# A nanobody against Flavobacterium LptC

The starting design is a 123-residue nanobody directed at LptC, the periplasmic protein of the lipopolysaccharide export ABC transporter, from Flavobacterium.

Target: MKKLFLLILIGTSFGAYCQKKKPAAKTSAAKTVLTKSGDLSAELSERKDNYRFYVITGKDTLTAKTISKQNGAPTNVKITPFNGGTAKLQAISWVEKKTVGDAKSKLENISETHTEVWDAATKTRVYENVQMVNNISEVVWLDPNKTASKTVEKIKRDGCECSINPDGDIVLKNKTQESRLKYDPVTQKFVPRK

Starting nanobody: QVQLQESGGGLVQAGGSLRLSCTASGRTYFVRSMGWFRQAPGKEREFVATVSLSLGTTDYADSVKGRFTISRDNAKNTVYLQMNSLKPEDTAVYYCAASSSSLVDYIAAYAYWGQGTQVTVSS

This is the structural model for those sequences.
């Protein structure tokens, strides 16, 4: 029995793994580089039943996610270096889309914008955000016997739009309000700028 | 489709303590923070505390710093508010809230809300 070892597992402990026996066979699917910034790369590996989404610095993996093929590959993948005070940080953003339900009753088309901020030197995630937009299409019956219907469409939103200002602040905003978070390099946390 | 259920409210003497709980259920995979707001009679709902579920980072309203502690148990999808040294002005309905954004201290950032639990602090 061939033991195929996935060598790119997680954290600071993913040093040398066992070597591939068959080229690419049991160990890895080919990785596609989606984007690069400095020594970071965002990469996608297509598997039989899913995608694996990676952010890699050198031979270290900062993040790895499994994404269902029903949802498609992540899009709008960006890596943006910036300074949080004296700290050197990396913003990583991407979009995942999901479809839930069916058109005969209720269909949800969900778009999720993910933002993570990492300190690549310490391999510490220091912030995360998701903004969700759900476009809902729902059949509503006009009579008790279900002989007439109409489709009602609405948008449900959760979370805030997340952006990085040139000065290193995170700006969170929605339709009516905006707030700013500043990085505190002592505590290694983003905190509200009040 | 996130449901929030609060528990732990009640009547307590000034100087006493209470612990509130809030459990999230439903489609919780996108929730990044949970927090507490409160509303006293005749007043607007105000921020009390929030915690990032993945990072553990917290923020508090100035009026409760040092007396209240928010914590999380991710295995149970639950956050807690430990309220110590309670004062009559802490009397309010306490609402649990959830957001896909981390560490926000304003109402509009929270899309999901519990029904509230009454906390009454007698003098």
């Amino acid at each position: 029995m061939k033991k195929l070892f996935l060598l790119i597992l997680i954290g600071t402990s993913f040093g040398a793994y066992c070597q591939k026996k068959k080229p690419a066979a049991k160990t890895s699917a080919a990785k596609t580089v989606l984007t690069k910034s400095g020594d970071l790369s965002a990469e996608l590996s297509e598997r039989k039943d899913n995608y694996r989404f990676y952010v890699i610095t050198g031979k270290d993996t900062l993040t790895a996610k499994t994404i269902s093929k029903q949802n498609g590959a992540p899009t709008n993948v960006k890596i943006t270096p910036f300074n949080g005070g004296t700290a050197k940080l990396q913003a990583i953003s991407w979009v995942e889309k999901k479809t839930v339900g069916d058109a005969k009753s209720k269909l949800e088309n969900i778009s999720e914008t993910h933002t993570e901020v990492w300190d690549a030197a310490t391999k510490t995630r220091v912030y995360e955000n998701v903004q969700m937009v759900n476009n809902i299409s729902e059949v509503v019956w006009l009579d008790p016997n279900k002989t007439a219907s109409k489709t009602v469409e609405k948008i449900k939103r959760d979370g805030c739009e997340c952006s990085i200002n040139p000065d290193g602040d995170i700006v969170l905003k929605n339709k009516t309000q905006e707030s700013r978070l500043k990085y505190d390099p002592v505590t290694q946390k983003f905190v509200p700028r009040k | 489709q996130v449901q929030l259920q609060e528990s732990g409210g009640g009547l307590v003497q000034a100087g006493g303590s209470l612990r509130l709980s809030c459990t999230a259920s439903g489609r919780t995979y996108f929730v990044r923070s949970m927090g507490w707001f409160r509303q006293a009679p005749g007043k607007e709902r105000e921020f009390v505390a929030t915690v990032s579920l993945s990072l553990g980072t917290t923020d508090y309203a100035d009026s409760v710093k040092g007396r209240f502690t928010i914590s999380r148990d991710n295995a149970k999808n639950t956050v807690y508010l430990q309220m110590n040294s309670l004062k009559p002005e802490d009397t309010a309905v306490y609402y649990c809230a959830a957001s896909s954004s981390s560490l926000v201290d304003y109402i509009a950032a929270y899309a999901y809300w519990g029904q509230g639990t009454q906390v009454t602090v007698s003098s």

Residues are numbered sequentially along each chain, without an antibody numbering scheme. Nothing here is measured: the structures are computed, and every effect on binding reflects a prediction model's judgment of the interface.

The nanobody sits mainly against the target's β-strands. In CDR3, S100 pairs backbone to backbone with target V130, and S101 and S102 add hydrogen bonds alongside. CDR1 supplies salt bridges, from R27 to target E108 and from R32 to target E128, while L55 in CDR2 rests on target R125 and Y127. Each design modifies the incumbent, the best design so far, and is compared with it.

## 1. S101H + Y106S

Both substitutions fall in CDR3. S101 hydrogen-bonds to target N129 and the backbone of C160, and Y106 lies against target Q177 and S179.

The design ranks far lower and is discarded. The model cannot place it reliably. Histidine may crowd a snug site, or the lost aromatic ring may matter; the two effects cannot be separated.

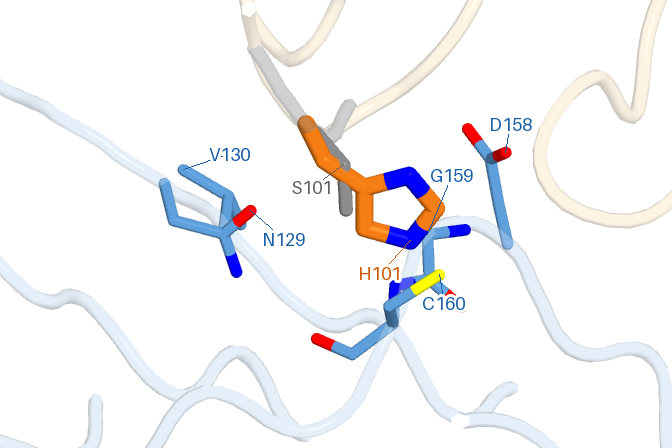
S101H, overlaid on the earlier pose near target N129 and C160, with the old side chain gray, the new one orange and target residues blue. Only one of the repeated predictions is pictured each time, with dashes for its possible hydrogen bonds; some don't hold up in repeat predictions, and the text doesn't count them.

## 2. R32H

R32 in CDR1 forms a salt bridge with target E128 and packs against both E128 and V130.

Predicted affinity decreases sharply, and the starting design stays. No dependable pose emerges. Histidine is shorter and mostly uncharged, so it probably cannot replace arginine's long reach to the carboxylate.

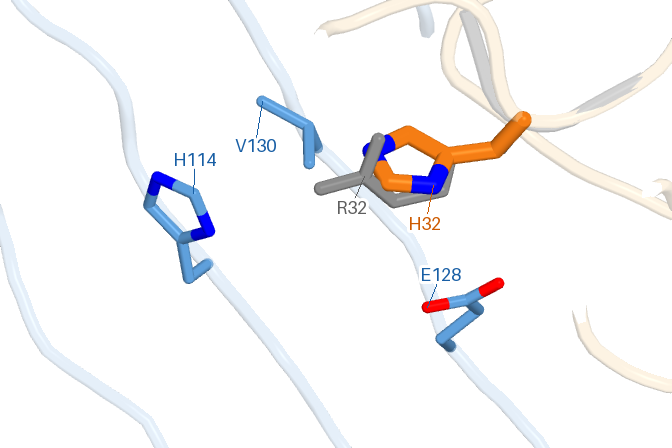
R32H, overlaid on the earlier pose near target H114, E128 and V130.

## 3. Y29N

Y29 in CDR1 lies against target K98 and E112 and hydrogen-bonds to E112.

The ranking is essentially unchanged, and the substitution is not kept. Asparagine preserves the hydrogen bond but gives up the packing, while the pose shifts and binder F30 meets target V130. The ring appears dispensable.

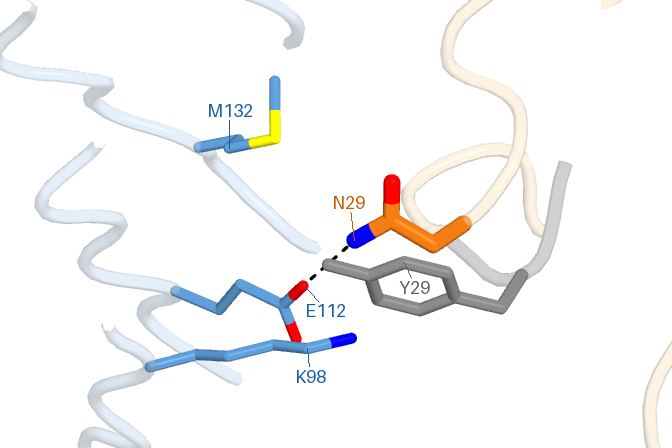
Y29N beside target K98, E112 and M132.

## 4. S101T + A109L

In CDR3, S101 bonds to target N129 and the C160 backbone, whereas A109 only grazes target C160 and N174.

The modelled interface improves, making this design the incumbent. In a shifted pose, T101 hydrogen-bonds to target Y127, N129 and the E128 backbone, and packs on N129 and L172. L109 reaches target L172 and S179. Binder F30, L55 and T58 also gain contacts. Threonine adds a methyl group while keeping a hydroxyl, and leucine adds nonpolar surface; either or both could account for the gain.

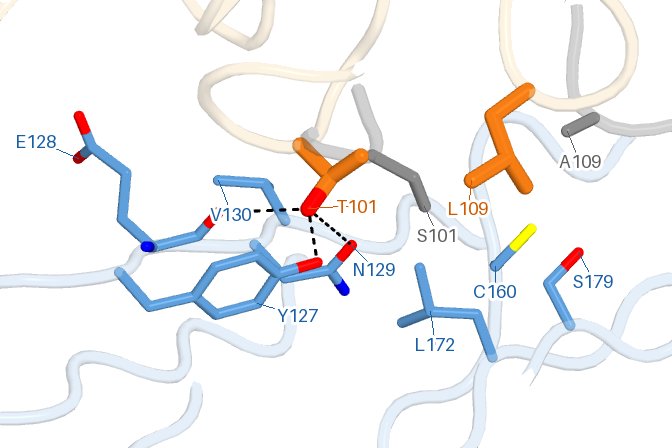
S101T and A109L among target Y127, E128, N129, L172 and S179.

## 5. S100V + Y112K

Within CDR3, S100 pairs with the backbone of target V130 and also bonds to it through its hydroxyl. Y112 hydrogen-bonds to target D158.

This variant is expected to be a much weaker binder and is dropped. Its placement is uncertain. Valine removes the hydroxyl and adds bulk at the backbone pairing, a plausible cause, although the lysine may contribute.

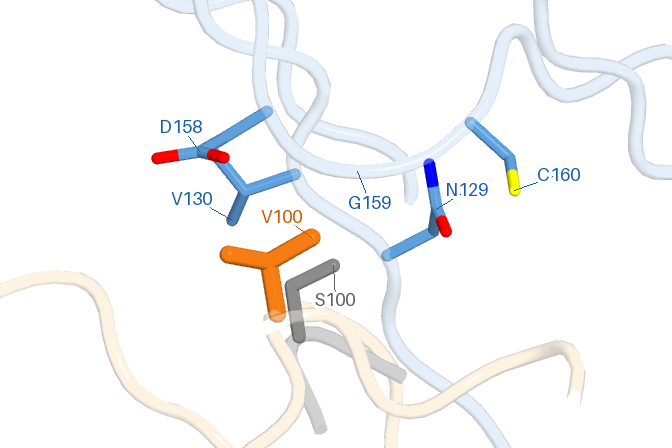
S100V near target V130, D158 and G159.

## 6. L55S

L55 in CDR2 now packs against target R125 and V126.

The design ranks lower, so leucine stays. Serine scarcely reaches R125, and binder T58 and T101 lose hydrogen bonds. New contacts from binder S54, L103 and V104 do not compensate, suggesting that leucine's nonpolar surface helps seat the loop.

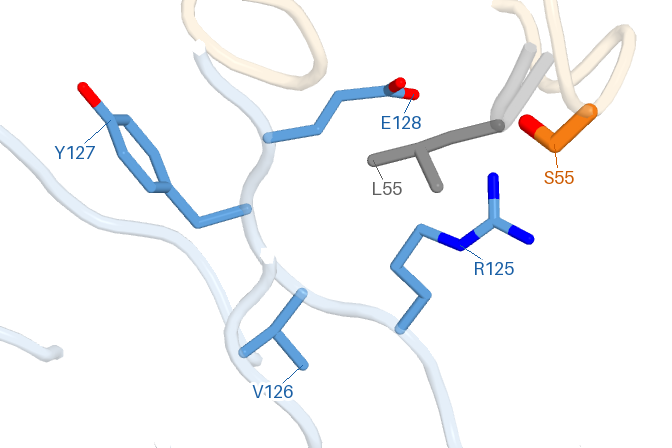
L55S beside target R125 and V126.

## 7. L55K

The same leucine, resting on target R125 and V126, becomes lysine.

Predicted affinity decreases, and the incumbent stands. Lysine makes only marginal contact with R125, and binder T58, T101 and L103 lose contacts. Like charges may repel, but serine also falls short, so lost hydrophobic packing is the simpler common explanation.

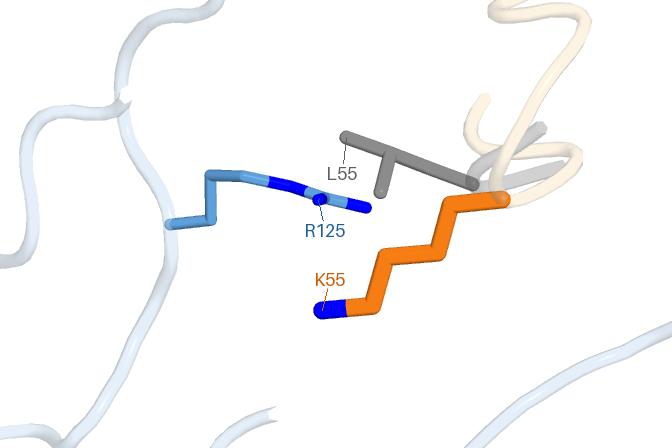
L55K near target R125, with the old binder overlaid on the new pose.

## 8. S100R

S100, which holds the backbone of target V130 through both its main chain and its hydroxyl, now changes alone.

The modelled interface deteriorates markedly, and serine is retained. Arginine keeps the backbone pairing and gains a salt bridge to target D158. However, the pose shifts, and binder F30, T101 and L109 lose packing. An attractive charge pair apparently cannot repay the displacement caused by a large side chain.

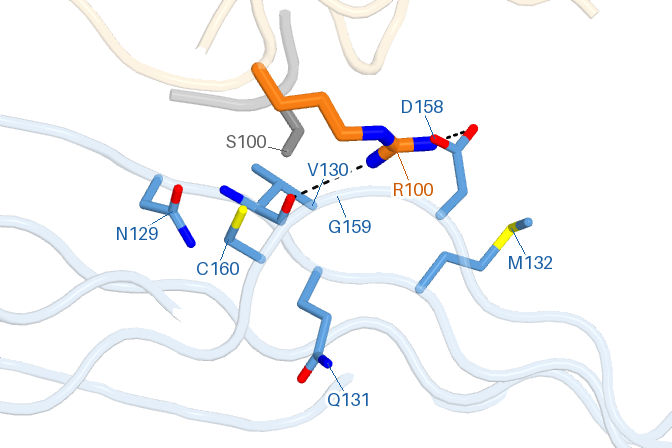
R100 replacing serine near target V130 and D158.

## 9. L109Q

L109 in CDR3 lies against target L172 and S179.

With glutamine the design ranks far lower and is set aside. Q109 hydrogen-bonds to S179 but no longer packs on L172, and binder T101 loses its bond to the target E128 backbone. Since the two side chains are broadly similar in size, the site probably rewards hydrophobicity.

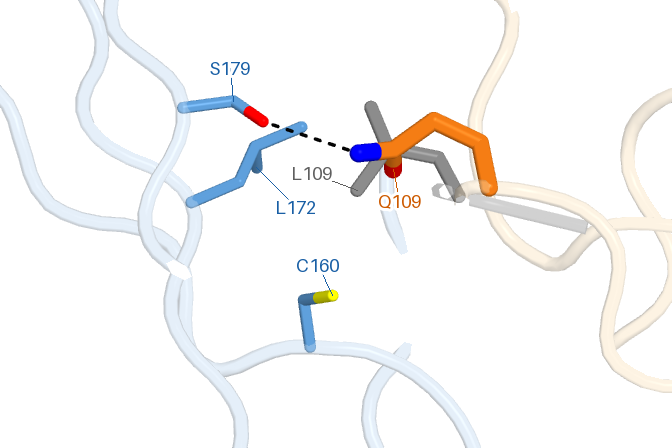
L109Q beside target L172 and S179.

## 10. S102D + Y112H

In CDR3, S102 pairs with the backbone of target E128 and adds a side-chain bond to it. Y112 hydrogen-bonds to target D158.

A much weaker binder is predicted, and neither substitution is kept. The model finds no convincing arrangement. Aspartate would bring negative charge close to E128 and remove a hydrogen-bond donor, but the histidine's share is unknown.

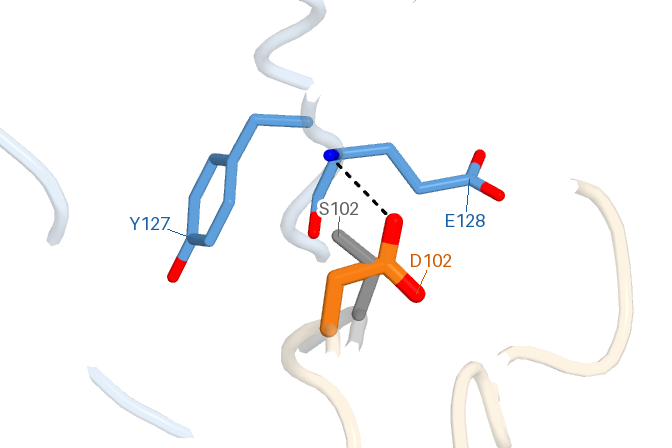
S102D near target Y127 and E128.

## 11. T101I

T101 in CDR3 hydrogen-bonds to target Y127, N129 and the E128 backbone, and packs on N129 and L172.

Predicted affinity decreases steeply, so threonine remains. Isoleucine packs on target Y127 and L172 but makes none of those hydrogen bonds, and binder S102 also loses one to the E128 backbone. Both residues are β-branched, which points to the hydroxyl, and perhaps the smaller size, as threonine's advantage.

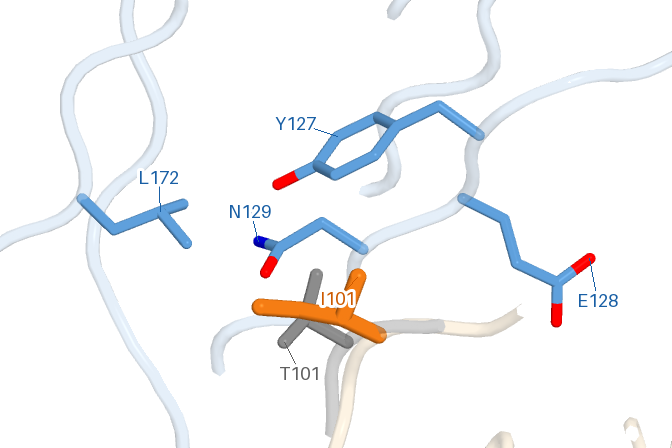
T101I among target Y127, E128, N129 and L172.

## 12. V31L

V31 in CDR1 has no consistent contact with the target.

The design ranks higher and becomes the incumbent. Leucine makes no consistent contact either. Nearby, binder Y29 regains contacts with target K98 and E112, while L55 and T101 lose some packing. The contacts do not clearly explain the gain; an indirect effect on loop shape is possible.

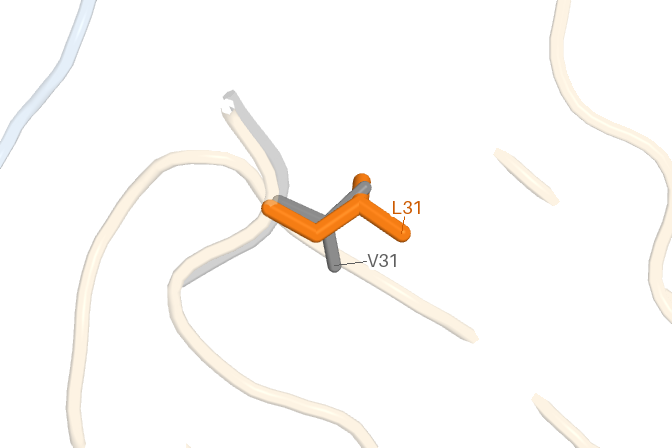
V31L, with no target residue close enough to be drawn.

## 13. S54W + S102F

Both serines engage target E128: S54 hydrogen-bonds to it from CDR2, and S102 bonds to its backbone from CDR3.

The modelled interface deteriorates severely, and the pair is rejected. No trustworthy pose results. Two large aromatics probably crowd this polar site, although neither can be blamed individually.

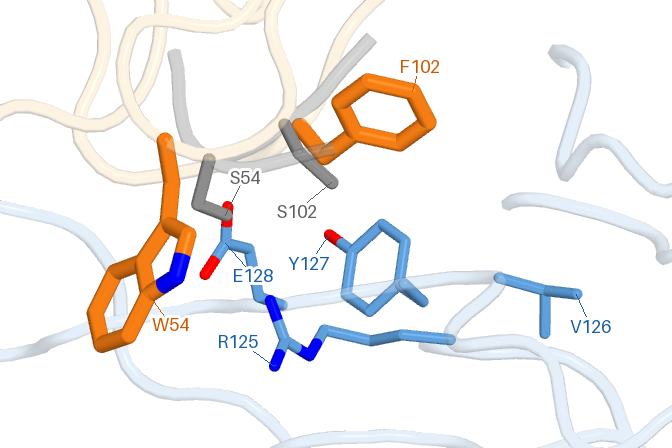
S54W and S102F near target R125, V126, Y127 and E128.

## 14. Y29S

In the incumbent, Y29 in CDR1 packs against and hydrogen-bonds to both target K98 and E112.

The variant is expected to be a stronger binder and takes over as incumbent. Serine keeps just the bond to E112. Elsewhere, binder R27 gains contact with target I110, R32 with H114, and Y112 with D158, while T58 loses its bond to target K189. A smaller residue may let the neighbours settle closer, although asparagine brought no gain in an earlier background.

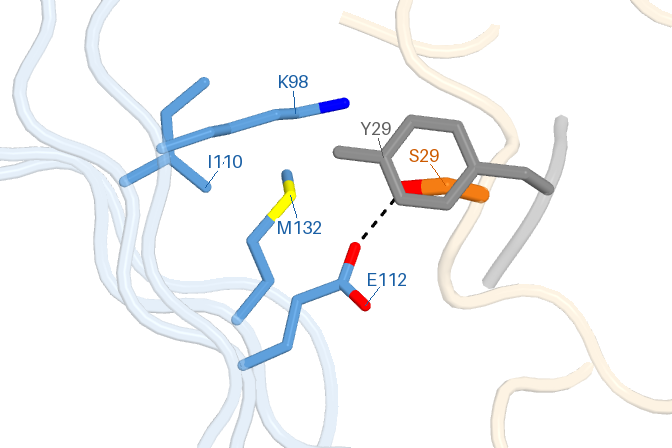
Y29S near target K98, I110 and E112.

## 15. A108P

A108 in CDR3 has no persistent contact with the target in the incumbent.

Predicted affinity holds about level, and alanine is kept. The proline's backbone accepts a hydrogen bond from target Q177, so the position seems to tolerate a rigid residue without benefiting from it.

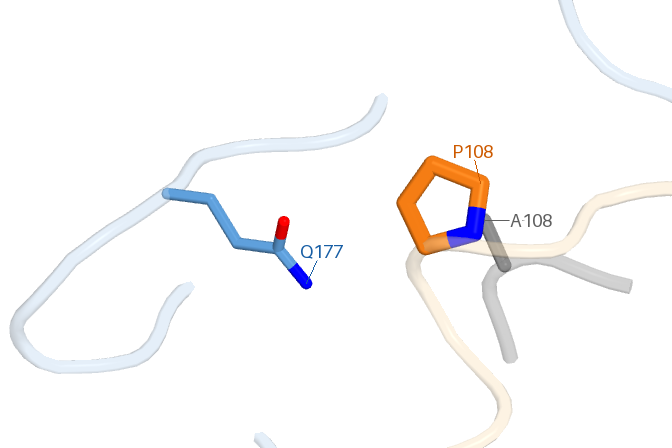
A108P beside target Q177.

## What the target asks of a binder

The best design overall is design 14, which carries Y29S + V31L + S101T + A109L. It ranks far higher than the start, and its interface is predicted with confidence.

Final nanobody: QVQLQESGGGLVQAGGSLRLSCTASGRTSFLRSMGWFRQAPGKEREFVATVSLSLGTTDYADSVKGRFTISRDNAKNTVYLQMNSLKPEDTAVYYCAASSTSLVDYIALYAYWGQGTQVTVSS

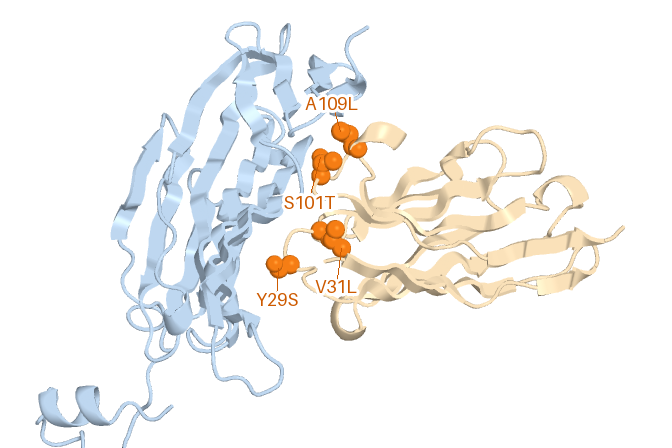
The final complex, with the target pale blue, the binder pale orange and the side chains that differ from the start as orange spheres.

The predictions favor small hydroxyl-bearing residues at the centre of CDR3. Binder S100, T101 and S102 follow the backbone of target E128 to V130, and every design placing a bulkier or charged residue there ranks far lower, though several also carry a second substitution.

Around this polar core, they favor leucine at binder position 109, against target L172 and L181, and at position 55, against target R125. Arginine is preferred to histidine at binder position 32, beside target E128. Serine at binder position 29 suffices to engage target E112, and leucine at 31 seems to help indirectly. Binder R27 and F30 also contact the target, but their importance is untested.

The modelled results argue against crowding the backbone pairing, making the hydrophobic contacts polar, or adding a salt bridge or hydrogen bond at the expense of the surrounding fit.